Our target is a bacterial SIS domain-containing protein.

Target sequence: MNPALAQHIEESTETRLEHVRRSLHSTSYMLARAADTLLDSMMQGQRVALCARSKTLFLAQVASALLQRGMVQPRPSLPAMLLAPLPDERTHYPQHFGSLVSPGDVLWVFALSEHDELSSLIDSAHELGMKLIILSAPLPNTLSQQLSENDVLIQLSAPTPASLLESALSAVHAVCDALDQRLLGLI

Starting binder: SPAAMIVYKKEDSSAANLNFQKDLGVLLRQQKKQKKKEIAEAGGDDEDLLAQLEDIKRKIANNKKVHKQVKKDHAELVKKSAKELPKIAEEEAS

Predicted structure:
Amino acid sequence: MNPALAQHIEESTETRLEHVRRSLHSTSYMLARAADTLLDSMMQGQRVALCARSKTLFLAQVASALLQRGMVQPRPSLPAMLLAPLPDERTHYPQHFGSLVSPGDVLWVFALSEHDELSSLIDSAHELGMKLIILSAPLPNTLSQQLSENDVLIQLSAPTPASLLESALSAVHAVCDALDQRLLGLI
Amino acid sequence: SPAAMIVYKKEDSSAANLNFQKDLGVLLRQQKKQKKKEIAEAGGDDEDLLAQLEDIKRKIANNKKVHKQVKKDHAELVKKSAKELPKIAEEEAS
């Protein structure tokens, strides 16, 4: 028996948990703004569309499921829809979704480390009158400056791609839990 | 992991929105009832509880307005969709 493997797992688990804690702590204000944006918009009759690249699609799927079912307690299902490129589009993000959305709708984008096509997506969403929530690794200034005061940018800093994914999933959970707490009148 | 629904029809998201506004109205009225009970148990003069009740009342009023508009918008989408059925049948016959 090699107890060094168990010890390594215990120590590395503490390191990964500490990184997630720091990521959520440093982004807690923007996570709260994302929850407020989602809930306030839907209370005004707007909907949320979610989109992601292939590598981040699982985050959008988790977010959509949590918006529809709730994190912990039963509650009204929120009007969430997952957008994808049309079968003949050769892009990572949908290009022709204007007929599915209305001004004031929210677009939640799961970009993380890959930022190509993000500039054109931001422009399209703004032309359609949408508000953006972007979950991402730190953006170049040219992209972050493209966002408006009504948009929410959640920038996660991570030492490895694996840590980035752990923090991103935890961020999705934090947003959805905060939203539920407000909706259910618990805060 | 739960399957995500890919939406290609505005009617589906409109129906989900209508259901949410209806269910939100029920939830808010339950919250109002519970808050009135808390206020009574506290003696009726807790300023924080009274402010919370006024906030719930504002949300209910807003929900009534939004629900009416969402219902109207959904009905228009359903009406537009029903109008397209004869066109599809006509095209298939030619």

Every structure and outcome here is computed rather than measured, with each effect drawn from comparing predicted interfaces.

## Variant 1

We begin with V7L/K9Y/F20H, in the binder's first helix. V7 touches target M81, K9 grazes L100, and F20 rests against M42, P76, L78 and P79. Predicted binding suffers badly. The binder shifts: L7 has no steady partner, Y9 meets L100, and H20 trades P76 for a hydrogen bond to the S77 backbone. Histidine may be too polar for this patch. We keep the starting sequence as our working design.

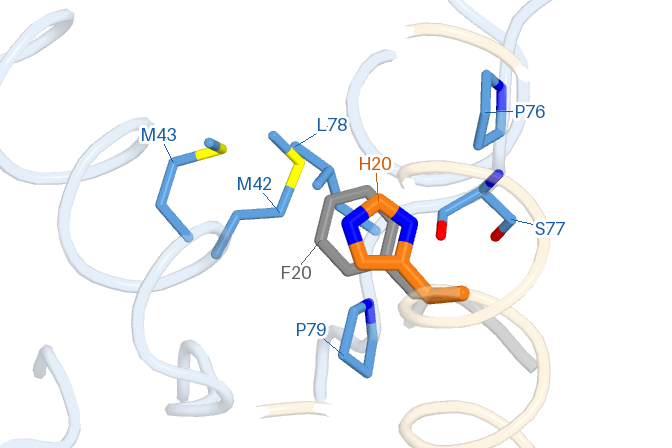
F20H beside target M42, P76, S77, L78 and P79, with the old side chain gray, the new one orange and the target blue. These views use one predicted model apiece and draw its polar contacts as dashes; the discussion ignores those that don't recur across predictions.

## Variant 2

Next comes S13F/L27S. S13 hydrogen-bonds to target R47, while L27 lies against P76, L183 and L184. Computed binding seems far weaker than for the working design, and no reliable placement emerges. Serine probably leaves leucine's hydrophobic partners uncovered, though this variant cannot separate the two mutations.

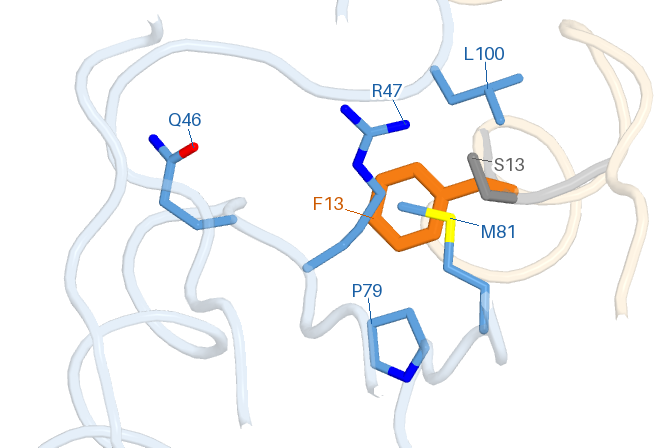
S13F overlaid on the earlier pose, near target R47, P79 and M81.

## Variant 3

F20W/N62L/V66L involves both helices. F20 covers the target's patch around P79; on the second helix, N62 hydrogen-bonds to the target's M43 backbone and V66 touches Q44. The prediction is for much looser binding, with no dependable pose. Tryptophan may crowd the patch, and leucine cannot make asparagine's hydrogen bond.

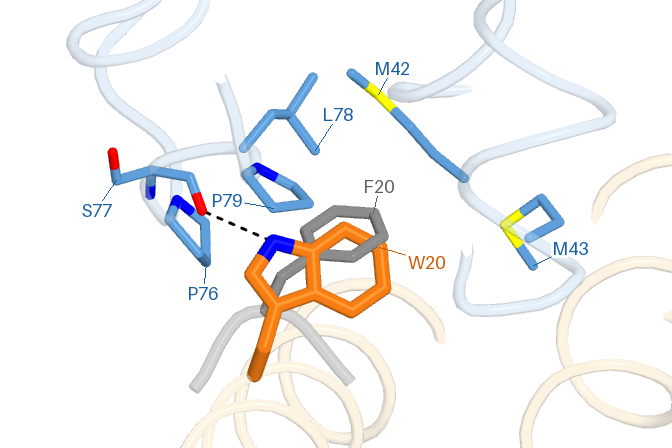
F20W among target M42, P76, L78 and P79.

## Variant 4

With S13D/F20I, we change the partner of target R47 and the ring beside P79. Modelled binding worsens sharply, and the binder's position becomes uncertain. Aspartate could in principle pair with arginine, but branched isoleucine may be a poor substitute for a flat ring.

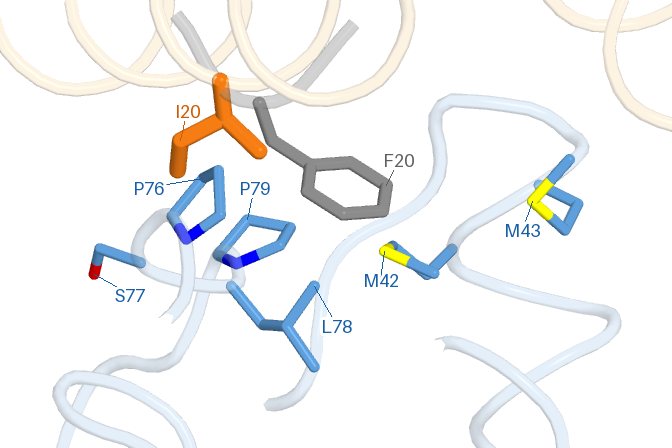
F20I with target M42, P76, L78 and P79.

## Variant 5

S13F/F20Y addresses the same two sites, the serine bonded to target R47 and the phenylalanine beside P79. Predicted binding improves. In a shifted pose, F13 spreads across R47, V48, A80 and M81, while Y20 keeps the old ring's partners. Burying more surface at 13 plausibly outweighs the lost hydrogen bond, which makes L27S the likelier culprit in variant 2. This becomes the working design.

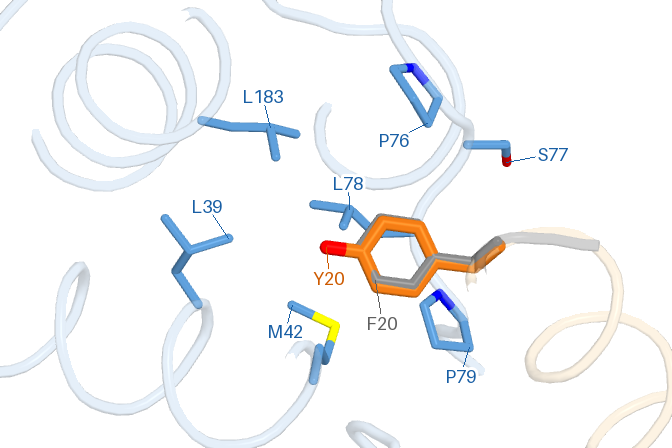
F20Y against target M42, P76, L78 and P79.

## Variant 6

Now take I6F/S14H/Q31E. I6 brushes target S99 and L100, S14 brushes R47, and Q31 hydrogen-bonds to the backbone of L183 and L184. Binding is computed to fall far below the working design's, without a trustworthy pose. Glutamate cannot donate a hydrogen bond to a backbone carbonyl as glutamine can, although either new ring could also interfere.

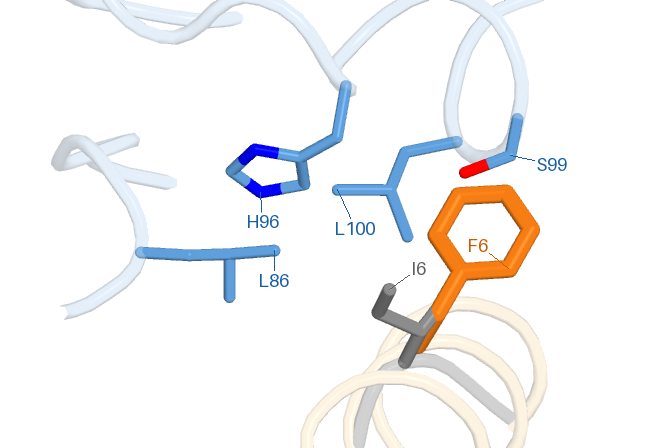
I6F overlaid on the earlier pose, near target L86, H96, S99 and L100.

## Variant 7

In Y20G/V66A, the outgoing tyrosine covers target M42, P76, L78 and P79, and the valine touches Q44. This variant may well bind far less tightly, according to the prediction, which finds no convincing placement. Glycine probably empties the patch and weakens the helix, while alanine shortens the reach toward Q44.

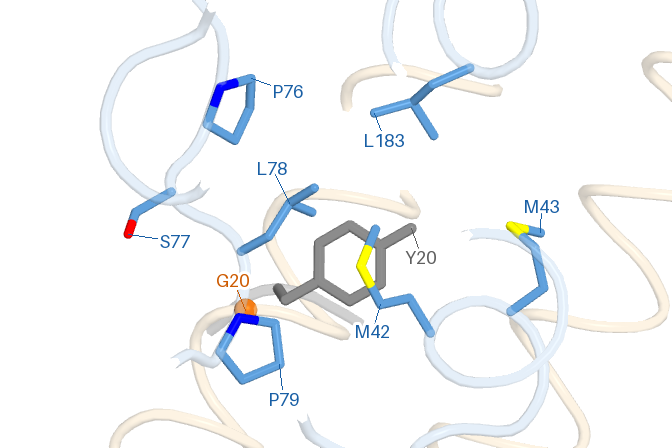
Y20G facing target M42, P76, L78 and P79.

## Variant 8

Consider V7I/K10A/Y20F. V7 now lacks a steady partner, K10 hydrogen-bonds to the target's S99 backbone, and Y20 occupies the patch around P79. Binding is expected to improve. I7 still has no regular contact, A10 only skims S99 and L100, and F20 keeps tyrosine's neighbours, while the binder's I6 gains target L86. Alanine may favor the helix and let it settle closer, but no mutation is isolated. All three enter the working design.

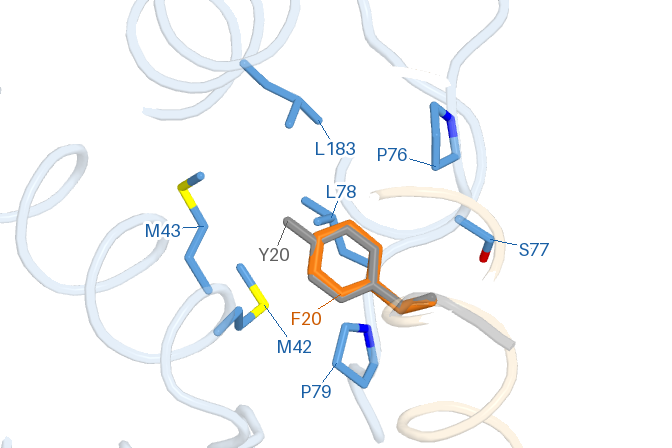
Y20F amid target M42, P76, L78 and P79.

## Variant 9

F13Y/F20L/D23Q follows. F13 lies across target R47, V48, A49, A80 and M81, F20 sits beside P79, and D23 touches P76. Predicted binding suffers heavily, and no pose is dependable. Leucine may underfill the site at 20, or tyrosine's hydroxyl may sit awkwardly at 13.

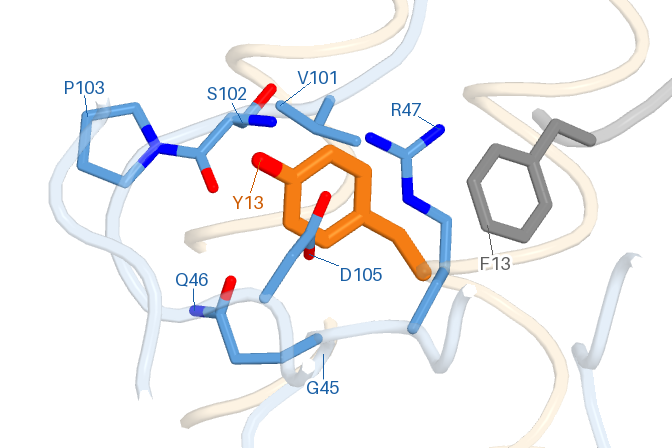
F13Y overlaid on the earlier pose, near target G45, R47 and V101.

## Variant 10

F20Y/V66F alters the ring beside target P79 and the valine against Q44. Modelled binding looks much weaker than for the working design, with the placement unresolved. Tyrosine was accepted at 20 earlier, so suspicion falls on phenylalanine crowding position 66, though the surrounding sequence has since changed.

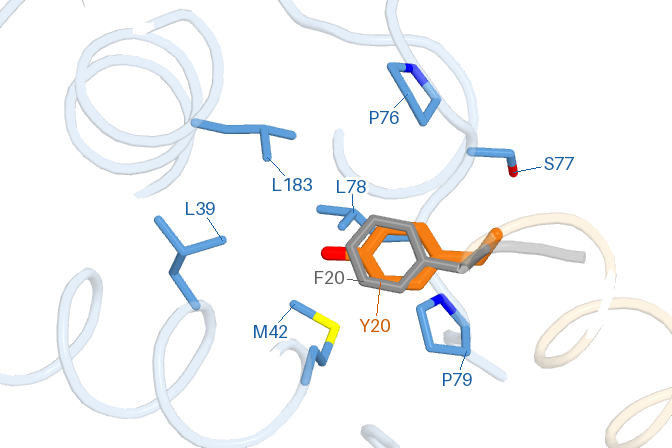
F20Y overlaid on the earlier pose, with target M42, P76, L78 and P79.

## Variant 11

Turn to M5Q/D12L/D23E. M5 has no consistent partner, D12 grazes target M81, and D23 touches P76. The prediction suggests about the same binding as before. Contacts scarcely change, with E23 still on P76, so these positions probably lie at the forgiving edge of the interface. The working design stays.

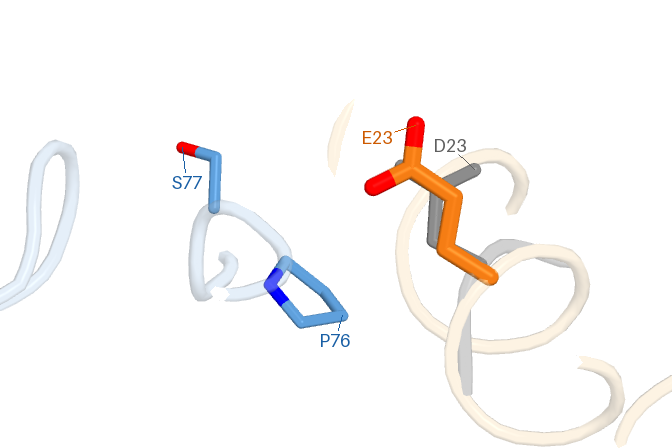
D23E next to target P76 and S77.

## Variant 12

In A10I/L27W/Q31W, A10 skims target S99 and L100, L27 meets P76, L183 and L184, and Q31 hydrogen-bonds to the L183 backbone. Computed binding worsens greatly. I10 presses on S99 and L100, W27 exchanges L183 for R75, and W31 touches G185 without the hydrogen bond. The binder's I6 also loses target H96. Extra bulk apparently fails to replace the original fit.

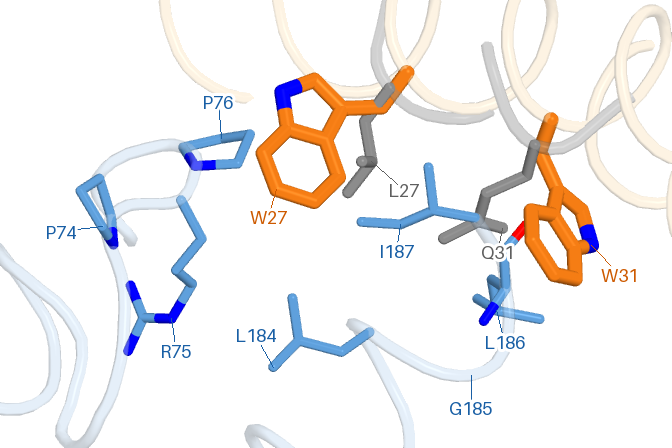
L27W and Q31W near target R75, P76, L184 and G185.

## Variant 13

D12S/F20L/L27V changes a glancing contact with target M81 and both hydrophobic residues that meet P76. Predicted binding suffers severely, leaving no credible pose. Since position 12 has tolerated a change, the smaller side chains at 20 and 27 are the likelier cause.

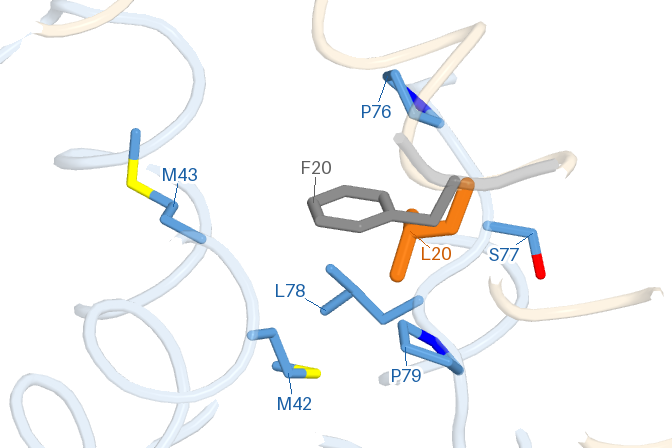
F20L overlaid on the earlier pose, with target M42, P76, L78 and P79.

## Variant 14

We come to N17F/V66L. N17 hydrogen-bonds to the target's G45 backbone while nestling against R47 and P79, and V66 touches Q44. Expected binding is far below the working design's, and the binder is not reliably placed. Phenylalanine removes that bond and may not fit, though V66L could contribute.

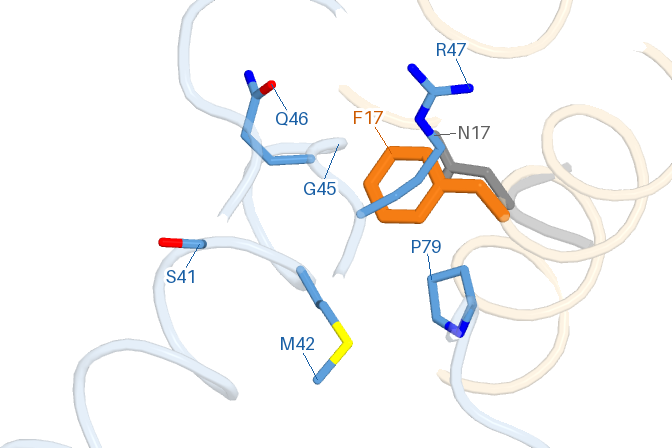
N17F overlaid on the earlier pose, near target G45, R47 and P79.

## Variant 15

In A16F/N17L/L27M, A16 touches target P79, N17 bonds to G45, and L27 lies against P76, L183 and L184. As modelled, this variant may well bind much less tightly, and its pose is uncertain. Losing asparagine's hydrogen bond is again a candidate, as is crowding at 16.

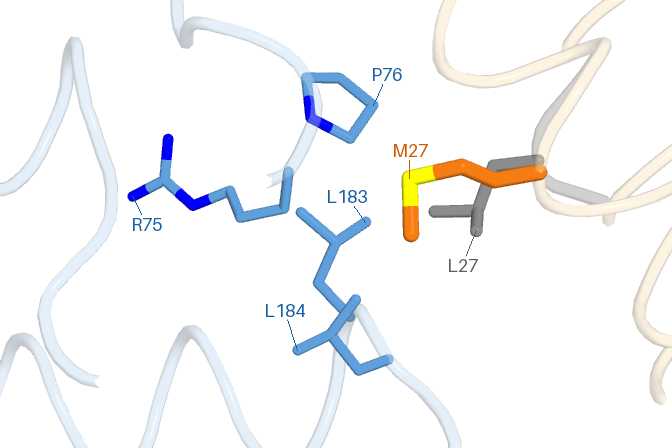
L27M overlaid on the earlier pose, beside target P76, L183 and L184.

## Variant 16

L24Y/K59R changes two residues that meet target M43, one from each helix. Predicted binding worsens steeply, with no settled placement. Both replacements are larger, so the space around that methionine may be tight.

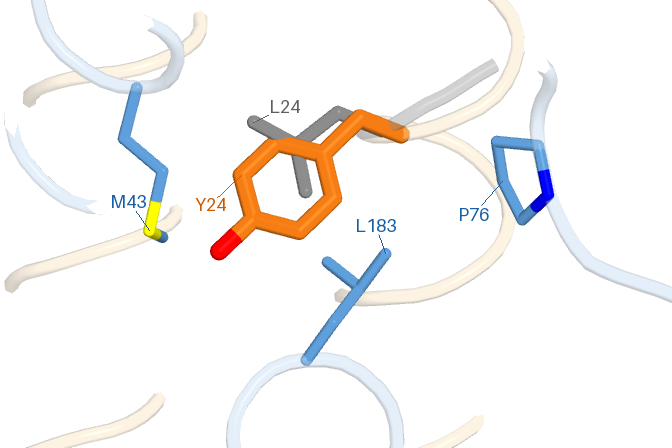
L24Y overlaid on the earlier pose, near target M43, P76 and L183.

## Variant 17

Here is M5D/K9M/F13W. M5 has no steady contact, K9 touches target M81, and F13 covers R47, V48, A49, A80 and M81. Computed binding is essentially unaffected. D5 stays free, M9 adds L100, and W13 trades A80 for P79, L100 and V101, hydrogen-bonding to the P79 backbone. Meanwhile, the binder's I6 exchanges target L86 and H96 for L100, so gains and losses may cancel. The working design stays.

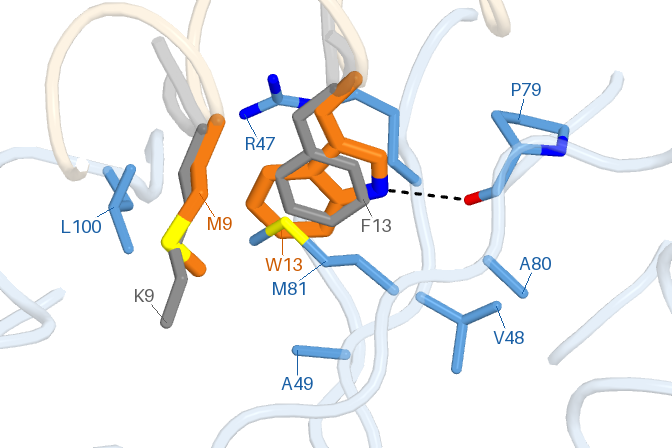
F13W and K9M against target R47, V48, A49, P79, M81 and L100.

## What the target wants

The best design is variant 8, which differs from the start by V7I/K10A/S13F and is predicted to bind far better, through a confidently modelled interface.

Final binder: SPAAMIIYKAEDFSAANLNFQKDLGVLLRQQKKQKKKEIAEAGGDDEDLLAQLEDIKRKIANNKKVHKQVKKDHAELVKKSAKELPKIAEEEAS

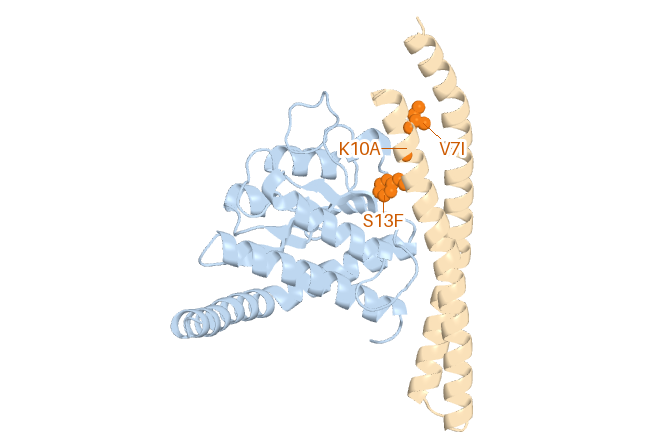
The final complex, with the target pale blue, the binder pale orange and side chains that differ from the start as orange spheres.

The predictions favor two aromatic anchors on the first helix: phenylalanine or tryptophan at 13, over the target's R47 to A49 and M81, and phenylalanine or tyrosine at 20, over M42, P76, L78 and P79. They also favor keeping leucines at 24 and 27, against target M43 and L183/L184, and compact residues at 10, 16 and 66.

The binder's N17, Q21, Q31 and N62 supply modelled hydrogen bonds to the target's backbone at G45, M42, L183 and M43, so amide side chains suit them. Positions 5, 12 and 23 appear more flexible in what they accept.

Because mutations came in groups, individual verdicts remain inferences. Still, the predictions argue against shrinking 20 or 27, replacing those amides, or adding bulk around target M43 and Q44.